The starting design is a small binder of 81 residues, folded into three helices, and it sits with its second and third helices across one face of a phospholipase from Bacillaceae, while its first helix mostly stays behind them. Phospholipases are enzymes that cut phospholipids, the main lipids of cell membranes. All structures and all effects on binding described here come from a prediction model; nothing has been measured in a laboratory.

Target sequence: MPRKRKDRRIRRPGFCVFPGYRYCGPGCSGPGEPINAVDAACRAHDECYRIKKDYCACDRAFLKRLKKLQTPETQEGRHAHTLYQYMKVQKTFTCF

Starting design: SKKELKKEVERMRKYLFKQVKKLMKKLEKKGDKRSKKLLKILDLIEEVDNMIYEIVKDSSEESLKSQIAIQKEWVRFIKKQ

Modelled complex:
């Protein structure tokens, strides 16, 4: 058998905003399934940035999704709130 | 270290405020209506500042580095304007 492409060729220098998340943050890009709805929203946003040239539209969509996920009742909901605040700032710049 | 990363988050925030205000004055001088958007962004950054205690207190080094990276991207965008 050829050596499996079992190892990642390089480690990704990335920083996830929250412990255990896989897609939220610069360079935070998996692998694996998102751990919750907020992480899934981050993955969708990452993909939007990768595919589209309209970062403003990507940020608007992300904010809309995060807004629905916010709640003080759960850690996931509080993470959504934190990201929502950060993304409001970012959207202002990308939609400038 | 975590202590140094927390200091850098705060320093980047202060620098970000300075750069936003600088751009705002530049746009006002040119009559560019986007200066009003920058007033709004100062309020938003202040709201994030109000959250910083909870974020920084419980943040891992990875989380703090992510926050710094995000703020650096914001500064880069501002300086291109």
């Amino acid at each position: 058998m050829p050596r499996k492409r079992k190892d990642r060729r390089i480690r990704r220098p990335g920083f996830c905003v929250f412990p255990g998340y896989r897609y939220c943050g610069p360079g935070c890009s998996g692998p694996g399934e998102p751990i919750n709805a907020v992480d899934a929203a981050c993955r969708a946003h990452d993909e939007c940035y990768r595919i589209k040239k309209d970062y403003c539209a990507c940020d608007r969509a992300f904010l809309k999704r995060l807004k629905k996920l916010q709640t003080p009742e759960t850690q996931e909901g509080r993470h959504a709130h934190t990201l929502y605040q950060y993304m409001k700032v970012q959207k202002t710049f990308t939609c400038f | 270290s975590k202590k140094e990363l927390k200091k850098e988050v705060e320093r980047m925030r202060k620098y970000l405020f300075k750069q936003v205000k600088k751009l705002m004055k530049k746009l006002e001088k040119k009559g560019d209506k986007r200066s009003k958007k920058l007033l709004k962004i100062l309020d938003l950054i202040e709201e994030v500042d109000n959250m910083i205690y909870e974020i920084v207190k419980d943040s891992s080094e990875e989380s703090l580095k992510s926050q710094i990276a995000i703020q650096k991207e914001w500064v880069r965008f501002i300086k291109k304007q």

Helix 2 of the binder supplies a mostly nonpolar strip. Leu38 rests against the target's Phe96, Ile41 against Val89, Thr92 and Phe93, Leu44 and Ile45 against Val89, and Val48 and Met51 reach Gln85. Helix 3 covers a target loop: the side chains of Glu62, Ser63 and Ser66 hydrogen-bond to the backbone of Cys16, Val17 and Phe15 respectively, and Ala69 and Ile70 sit on Pro26. Further along, Trp74 lies among Tyr86, Val89, Gln90 and Phe93, and Phe77 also meets Phe93. Helix 1 contributes only Leu23 and Leu27, both against Phe96. This design is the first running best.

The first candidate carries two substitutions, Leu38 to Met in helix 2 and Phe77 to Tyr in helix 3. Together they are predicted to be harmless, with no real gain, so the running best stays. Met38 still touches the target's Phe96, and Tyr77 keeps Phe93 while adding Thr94. Trp74 gains a hydrogen bond to Gln90, and Ile41 loses Val89. Both new side chains remain largely nonpolar, which probably explains the small effect.

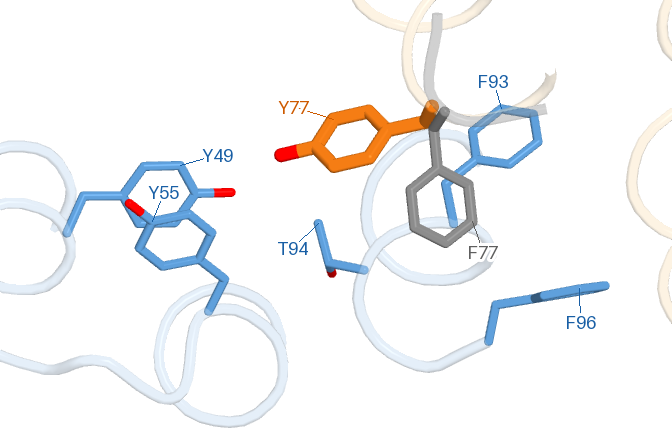
Phe77 to Tyr, with the old side chain in gray, the new one in orange and the target's Tyr49, Tyr55, Phe93, Thr94 and Phe96 in blue. Only one of the repeated predictions is pictured each time, with dashes for its possible hydrogen bonds; only those that persist from model to model count as bonds in the text.

The next candidate has Lys37 to Met, in helix 2. It is predicted to bind far worse, and the running best stays. Lys37 lies along the target's Phe96; for Met37 the model finds no placement it can trust. The substitution removes a positive charge, but the contacts do not say why that should cost so much.

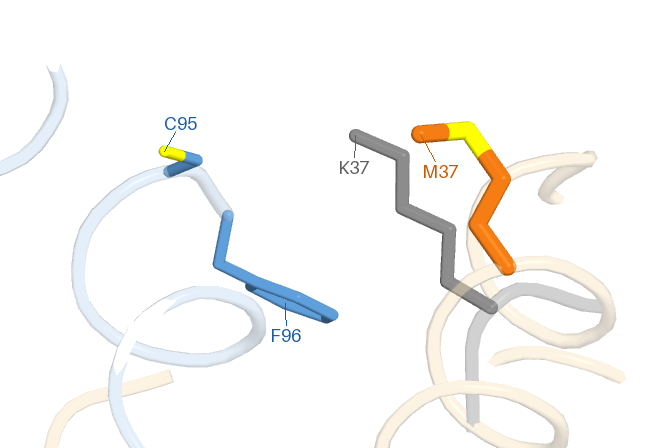
Lys37 to Met, laid onto the earlier design's pose, near the target's Cys95 and Phe96.

Gln67 to Phe, in helix 3, makes up the next candidate. Predicted affinity neither rises nor falls appreciably, and the running best is unchanged. Gln67 only grazes the target's Tyr86, and Phe67 has no lasting contact at all. Nearby, Trp74 exchanges its packing against Gln90 for a hydrogen bond to the same residue. An aromatic ring probably adds little where it has no target surface to cover.

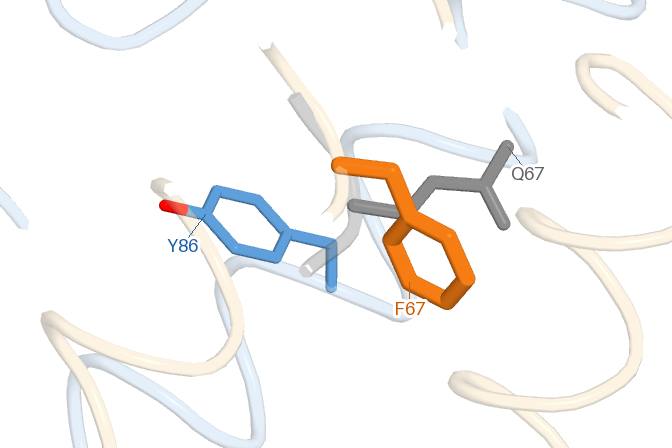
Gln67 to Phe, with the target's Tyr86.

Another candidate replaces a small residue with a larger one, Ala69 to Leu in helix 3. This is predicted to be neutral, so the running best holds. Ala69 sits on the target's Pro26; Leu69 does too, and also reaches Phe15. Trp74 gains its hydrogen bond to Gln90, while Ile41 loses Val89. The added nonpolar contact may simply be offset by changes elsewhere.

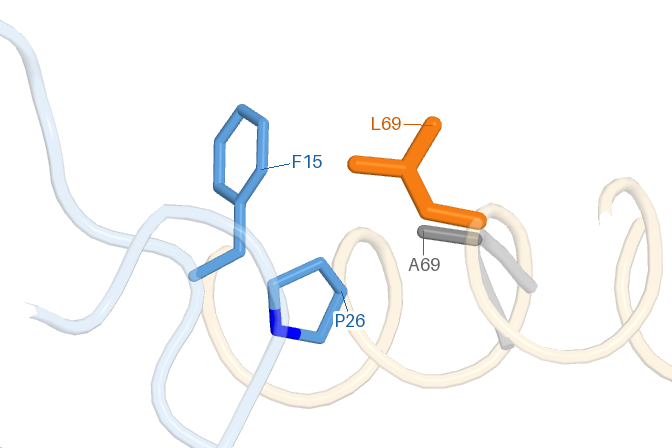
Ala69 to Leu, beside the target's Phe15 and Pro26.

The following candidate pairs Arg13 to Thr in helix 1 with Ile78 to Phe near the end of helix 3. The pair is predicted to destabilize the complex severely, and it is not carried forward. Little in the contacts accounts for this. Arg13 has only a passing touch on the target's Tyr86, which Thr13 gives up, and residue 78 stays against Phe93 as either Ile or Phe. The gain at Trp74 and the loss at Ile41 match those in the harmless Leu69 candidate. Which substitution does the damage remains open.

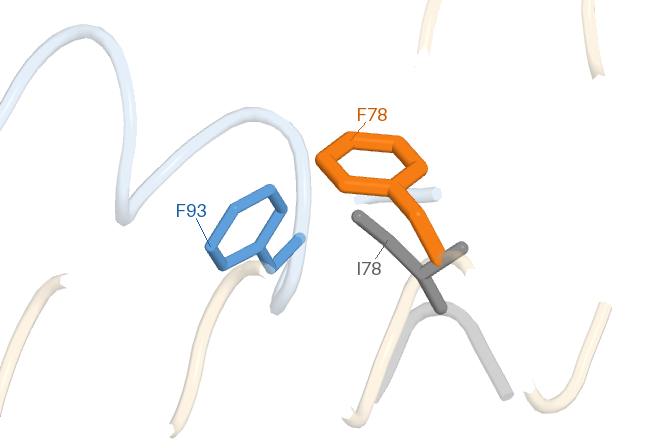
Ile78 to Phe, against the target's Phe93.

Leu44 to Phe, in the middle of helix 2, is the next candidate. It is predicted to be very harmful, and the running best stays. Leu44 nestles against the target's Lys88 and Val89, whereas Phe44 has no reliable placement. Both side chains are nonpolar, so the likelier problem is size: the bulkier ring may not fit in a space that suits Leu.

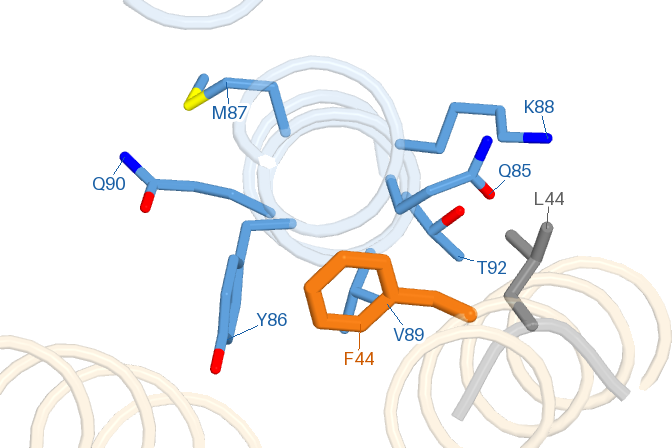
Leu44 to Phe, laid onto the earlier design's pose, with the target's Gln85, Tyr86, Met87, Lys88, Val89, Gln90 and Thr92.

In the next candidate, Gln19 becomes Glu, in helix 1. This design is predicted to bind better, and it becomes the running best. Residue 19 touches nothing on the target before or after. Elsewhere, Lys37 now meets the target's Thr92, and Ser66 adds Cys16 and a side-chain hydrogen bond to the backbone of Val17, while Glu62 loses its hydrogen bond to the backbone of Cys16. The target is rich in Lys and Arg, so an added negative charge may help at a distance, though the contacts cannot confirm it.

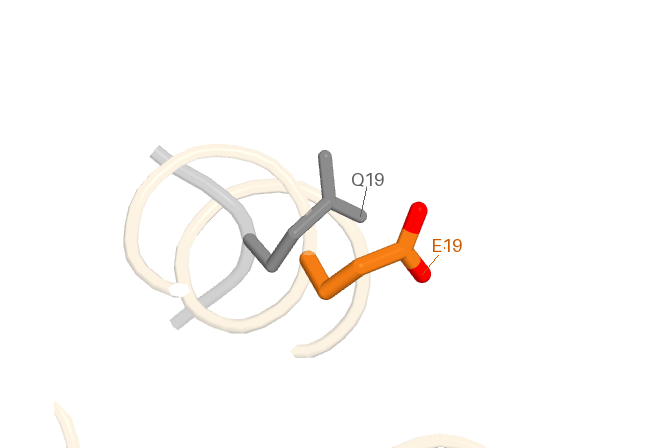
Gln19 to Glu, where no target residue is close enough to be drawn.

Built on that design, a candidate changes Lys21 to Glu, also in helix 1. It is predicted to bind worse, so Glu19 alone is kept. Residue 21 has no target contact in either form. Lys37 loses Thr92, Ser66 loses its hydrogen bond to the backbone of Val17, and Glu73 leaves Pro26, though Glu62 regains its bond to the backbone of Cys16. Charge attraction to a basic target would favor this substitution too, so it cannot be the whole story: position matters as well as charge.

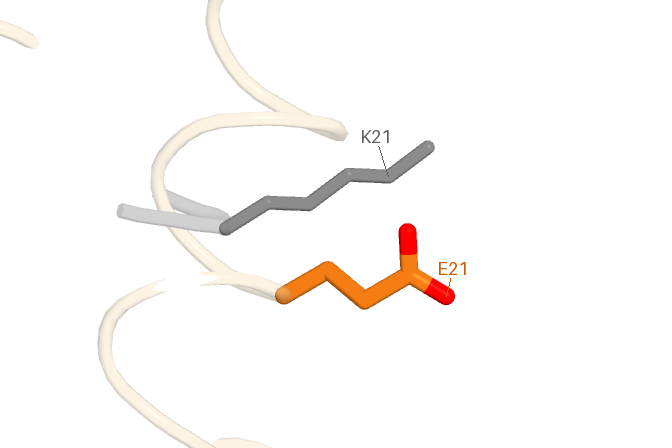
Lys21 to Glu, where no target residue is close enough to be drawn.

Next comes a candidate with Ile45 to Val in helix 2 and Phe77 to Pro in helix 3. The complex is predicted to be strongly destabilized, and the running best stays. Before the change, Ile45 rests on the target's Val89, and Phe77 lies among Tyr55, Gln90, Phe93 and Thr94. Afterwards neither position can be placed with confidence. Proline commonly disrupts helices, which makes it the likelier suspect, but nothing here separates it from Val45.

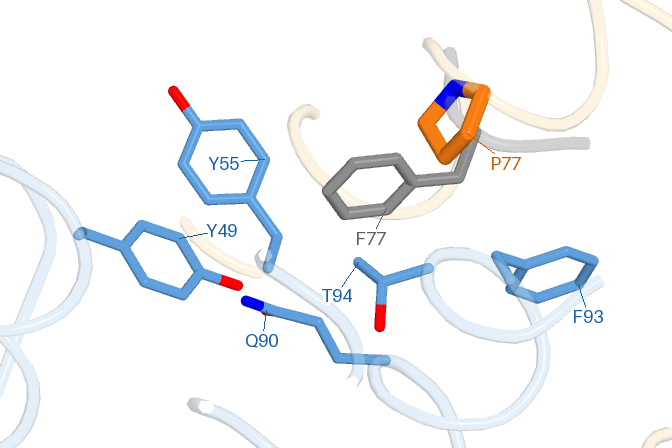
Phe77 to Pro, with the target's Tyr49, Tyr55, Gln90, Phe93 and Thr94.

Arg34 to Lys in helix 2 and Phe77 to Met in helix 3 form the next candidate. The pair is predicted to bind more tightly, and both substitutions join Glu19 in the running best. Lys34 still lies on the target's Phe96 but lacks Arg34's side-chain hydrogen bond to that residue's backbone. Met77 keeps only Phe93 from the wider set that Phe77 touches. Leu23 and Leu27 also leave Phe96, and Ser66 leaves Cys16. In return, Met51 reaches His81, Ile55 reaches His79 and Val56 reaches Val17. Those new contacts in helix 2 may compensate, but the credit cannot be divided between the two substitutions.

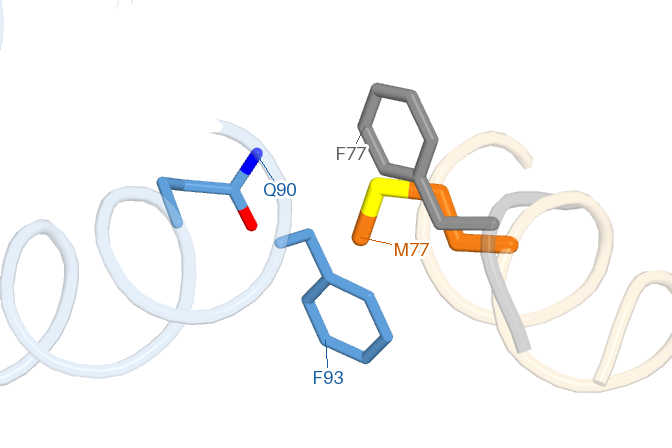
Phe77 to Met, with the old binder laid onto the new pose, near the target's Gln90 and Phe93.

The next candidate combines Ile52 to Leu in helix 2 with Gln81 to His at the very end of the chain. It is predicted to bind more weakly, and the running best stays. Leu52 settles on the target's Val17, which Ile52 only skims, and His81 adds Phe96 to the Phe93 contact of Gln81. However, Ile55 loses His79, Val56 loses Val17, and Trp74 loses its hydrogen bond to Gln90. The losses around the substitutions probably outweigh the gains at them.

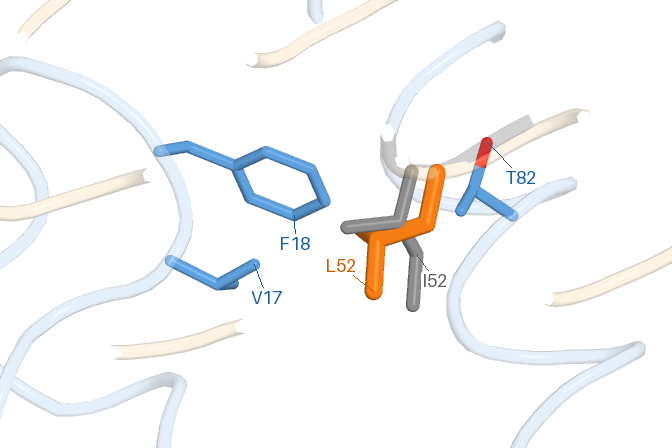
Ile52 to Leu, with the target's Val17, Phe18 and Thr82.

Gln81 to His then appears by itself. Alone it is predicted to be harmless, and the running best does not change. His81 touches the target's Phe93 and Phe96, where Gln81 meets only Phe93. An aromatic side chain suits Phe neighbors, yet the extra contact brings no predicted benefit, perhaps because it lies at the chain's end. His81 alone therefore does not explain the weaker pair.

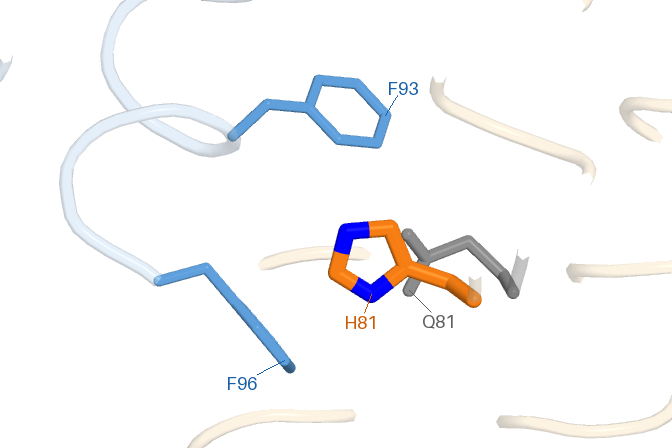
Gln81 to His, with the target's Phe93 and Phe96.

Ile41 to Val, in helix 2, defines the next candidate. Predicted affinity stays about level, so Ile41 remains in the running best. Val41 keeps the same target neighbors as Ile41, Val89 and Thr92. The two side chains are alike in being nonpolar and branched, and the slightly smaller one seems to serve equally well.

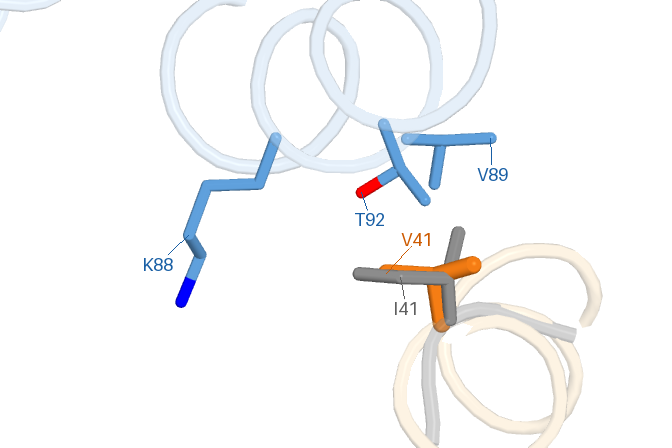
Ile41 to Val, among the target's Lys88, Val89 and Thr92.

A further candidate has Ile52 to Leu as its only substitution. It is predicted to make no real difference, and the running best stands. Leu52 rests on the target's Thr82, where Ile52 has just a light touch on Val17 and Thr82, but Val56 loses Val17. With similar nonpolar side chains, a small effect is unsurprising. Since Leu52 and His81 are each harmless alone, the weakness of the pair seems to arise from their combination.

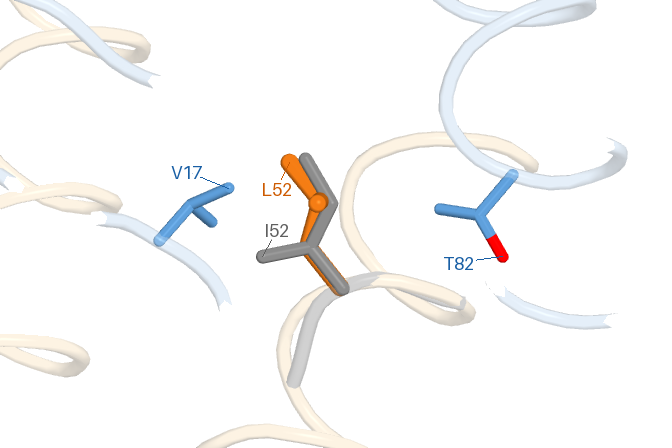
Ile52 to Leu as a single substitution, with the target's Val17 and Thr82.

Tyr15 to Lys, in helix 1, comes next. The change is predicted to be neutral, and Tyr15 stays. Neither side chain contacts the target, and no other contact shifts. Even adding a positive charge in front of a basic target has no visible cost here, probably because the position is too remote.

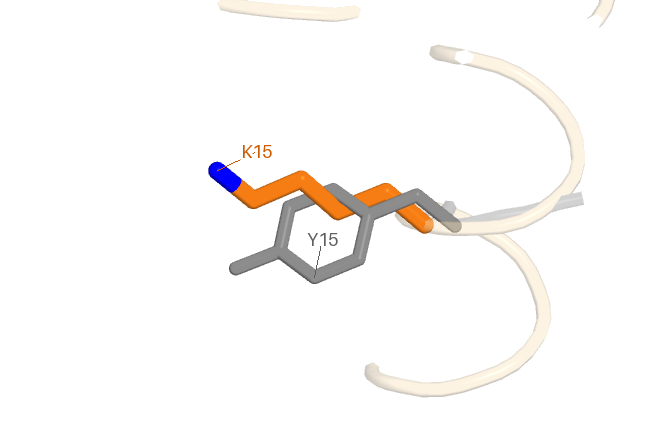
Tyr15 to Lys, where no target residue is close enough to be drawn.

One candidate joins Phe17 to Leu in helix 1 with Ile52 to Leu in helix 2. Together they are predicted to be harmless, and neither is carried forward. Residue 17 has no target contact as Phe or as Leu. Leu52 again rests on the target's Thr82 while Val56 loses Val17, just as when Leu52 stands alone. Leu17 thus appears to be tolerated, plausibly because it is still nonpolar.

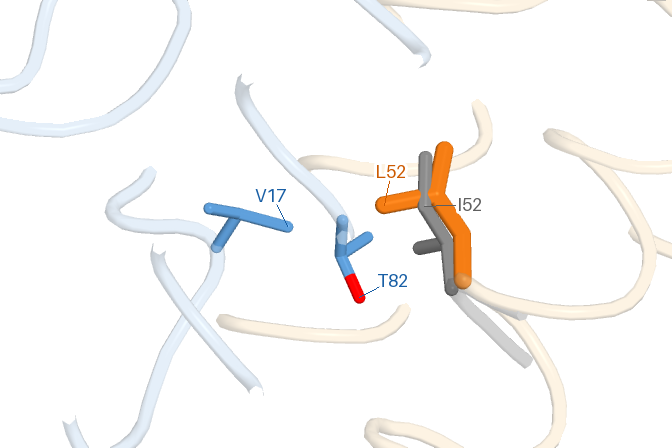
Ile52 to Leu in the candidate that also carries Leu17, with the target's Val17 and Thr82.

Glu62 to Asp, at the start of helix 3, is the next candidate. It is predicted to bind about as well as the running best, which is kept. Glu62 touches the target's Phe15 and Cys16, and its side chain hydrogen-bonds to the backbone of Cys16. Asp62 loses that bond and has only a faint contact with both residues. The shorter acid keeps the charge but reaches less far, so the hydrogen bond itself seems to contribute little.

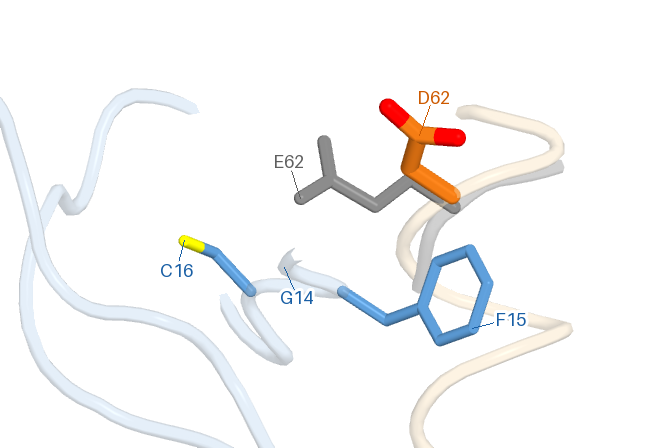
Glu62 to Asp, with the target's Gly14, Phe15 and Cys16.

Lys37 to Met is a candidate here too, now on a running best with Glu19, Lys34 and Met77. In this setting it is predicted to be harmless, and Lys37 stays. Met37 lies against the target's Phe96 as Lys37 does, and Lys34 gains a side-chain hydrogen bond to the backbone of Phe96. The same substitution is severely harmful in the starting design, so its effect depends on the surrounding sequence, though which of the changes makes the difference is unknown.

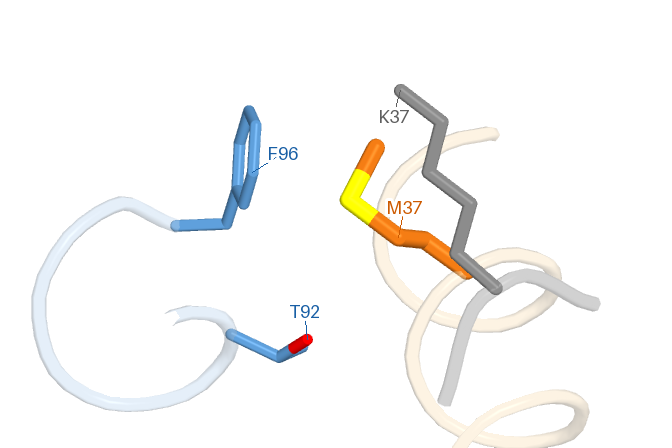
Lys37 to Met in the later design, with the target's Thr92 and Phe96.

The next candidate places an acid in helix 2, Ile41 to Glu. It is predicted to bind worse, and Ile41 is retained. Glu41 keeps the target's Thr92 but loses Val89. Leu38 gains Thr92 and Ile78 gains Phe93, while Leu44 loses Lys88 and Trp74 loses its hydrogen bond to Gln90. A charged side chain is probably a poor partner for nonpolar Val89, where both Ile and Val do well.

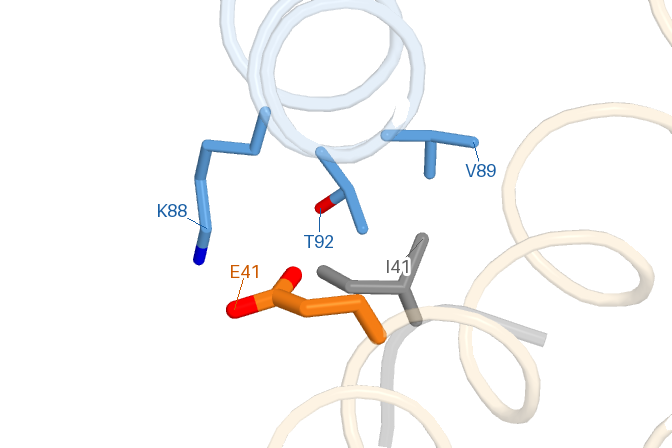
Ile41 to Glu, among the target's Lys88, Val89 and Thr92.

That leaves the design with Glu19, Lys34 and Met77 as the overall best, and it is predicted to bind far better than the starting design.

Final design: SKKELKKEVERMRKYLFKEVKKLMKKLEKKGDKKSKKLLKILDLIEEVDNMIYEIVKDSSEESLKSQIAIQKEWVRMIKKQ

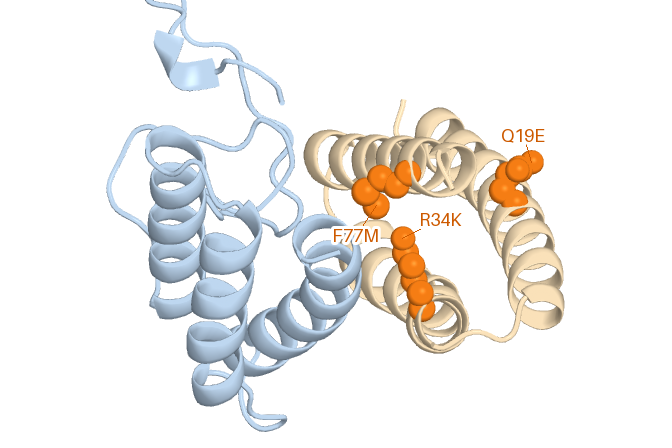
The whole final complex, with the target in pale blue, the binder in pale orange and the side chains that differ from the start as orange spheres.

For this target, the predictions favor a nonpolar strip along helix 2, with positions 38, 41, 44, 45, 48, 51 and 55 facing the surface from Phe96 through Val89 to His79. Position 41 accepts Ile or Val but not Glu without a cost, and position 44 favors Leu over the bulkier Phe. On helix 3, small and polar side chains at 62, 63 and 66 suit the backbone of the loop from Phe15 to Val17, although Asp62 shows that the bond from Glu62 is dispensable. Ala69 and Ile70 cover Pro26, with Leu69 also tolerated, and Trp74 spans Tyr86, Val89 and Gln90. Near Phe93, position 77 appears to want a flexible or aromatic nonpolar side chain. Met comes with a gain alongside Lys34, Tyr is harmless alongside Met38, and Pro is best avoided, though its harm is seen only together with Val45.

Away from the contacts, Glu19 is the clearest single gain, but Glu21 is harmful, so negative charge is worth placing selectively rather than everywhere. Phe78 with Thr13 is a pairing to avoid, with the cause unresolved. Finally, Met37 changes from very harmful to harmless as the design changes, and Leu52 and His81 are harmless singly but harmful together. The predictions therefore favor rechecking a substitution whenever its surroundings change.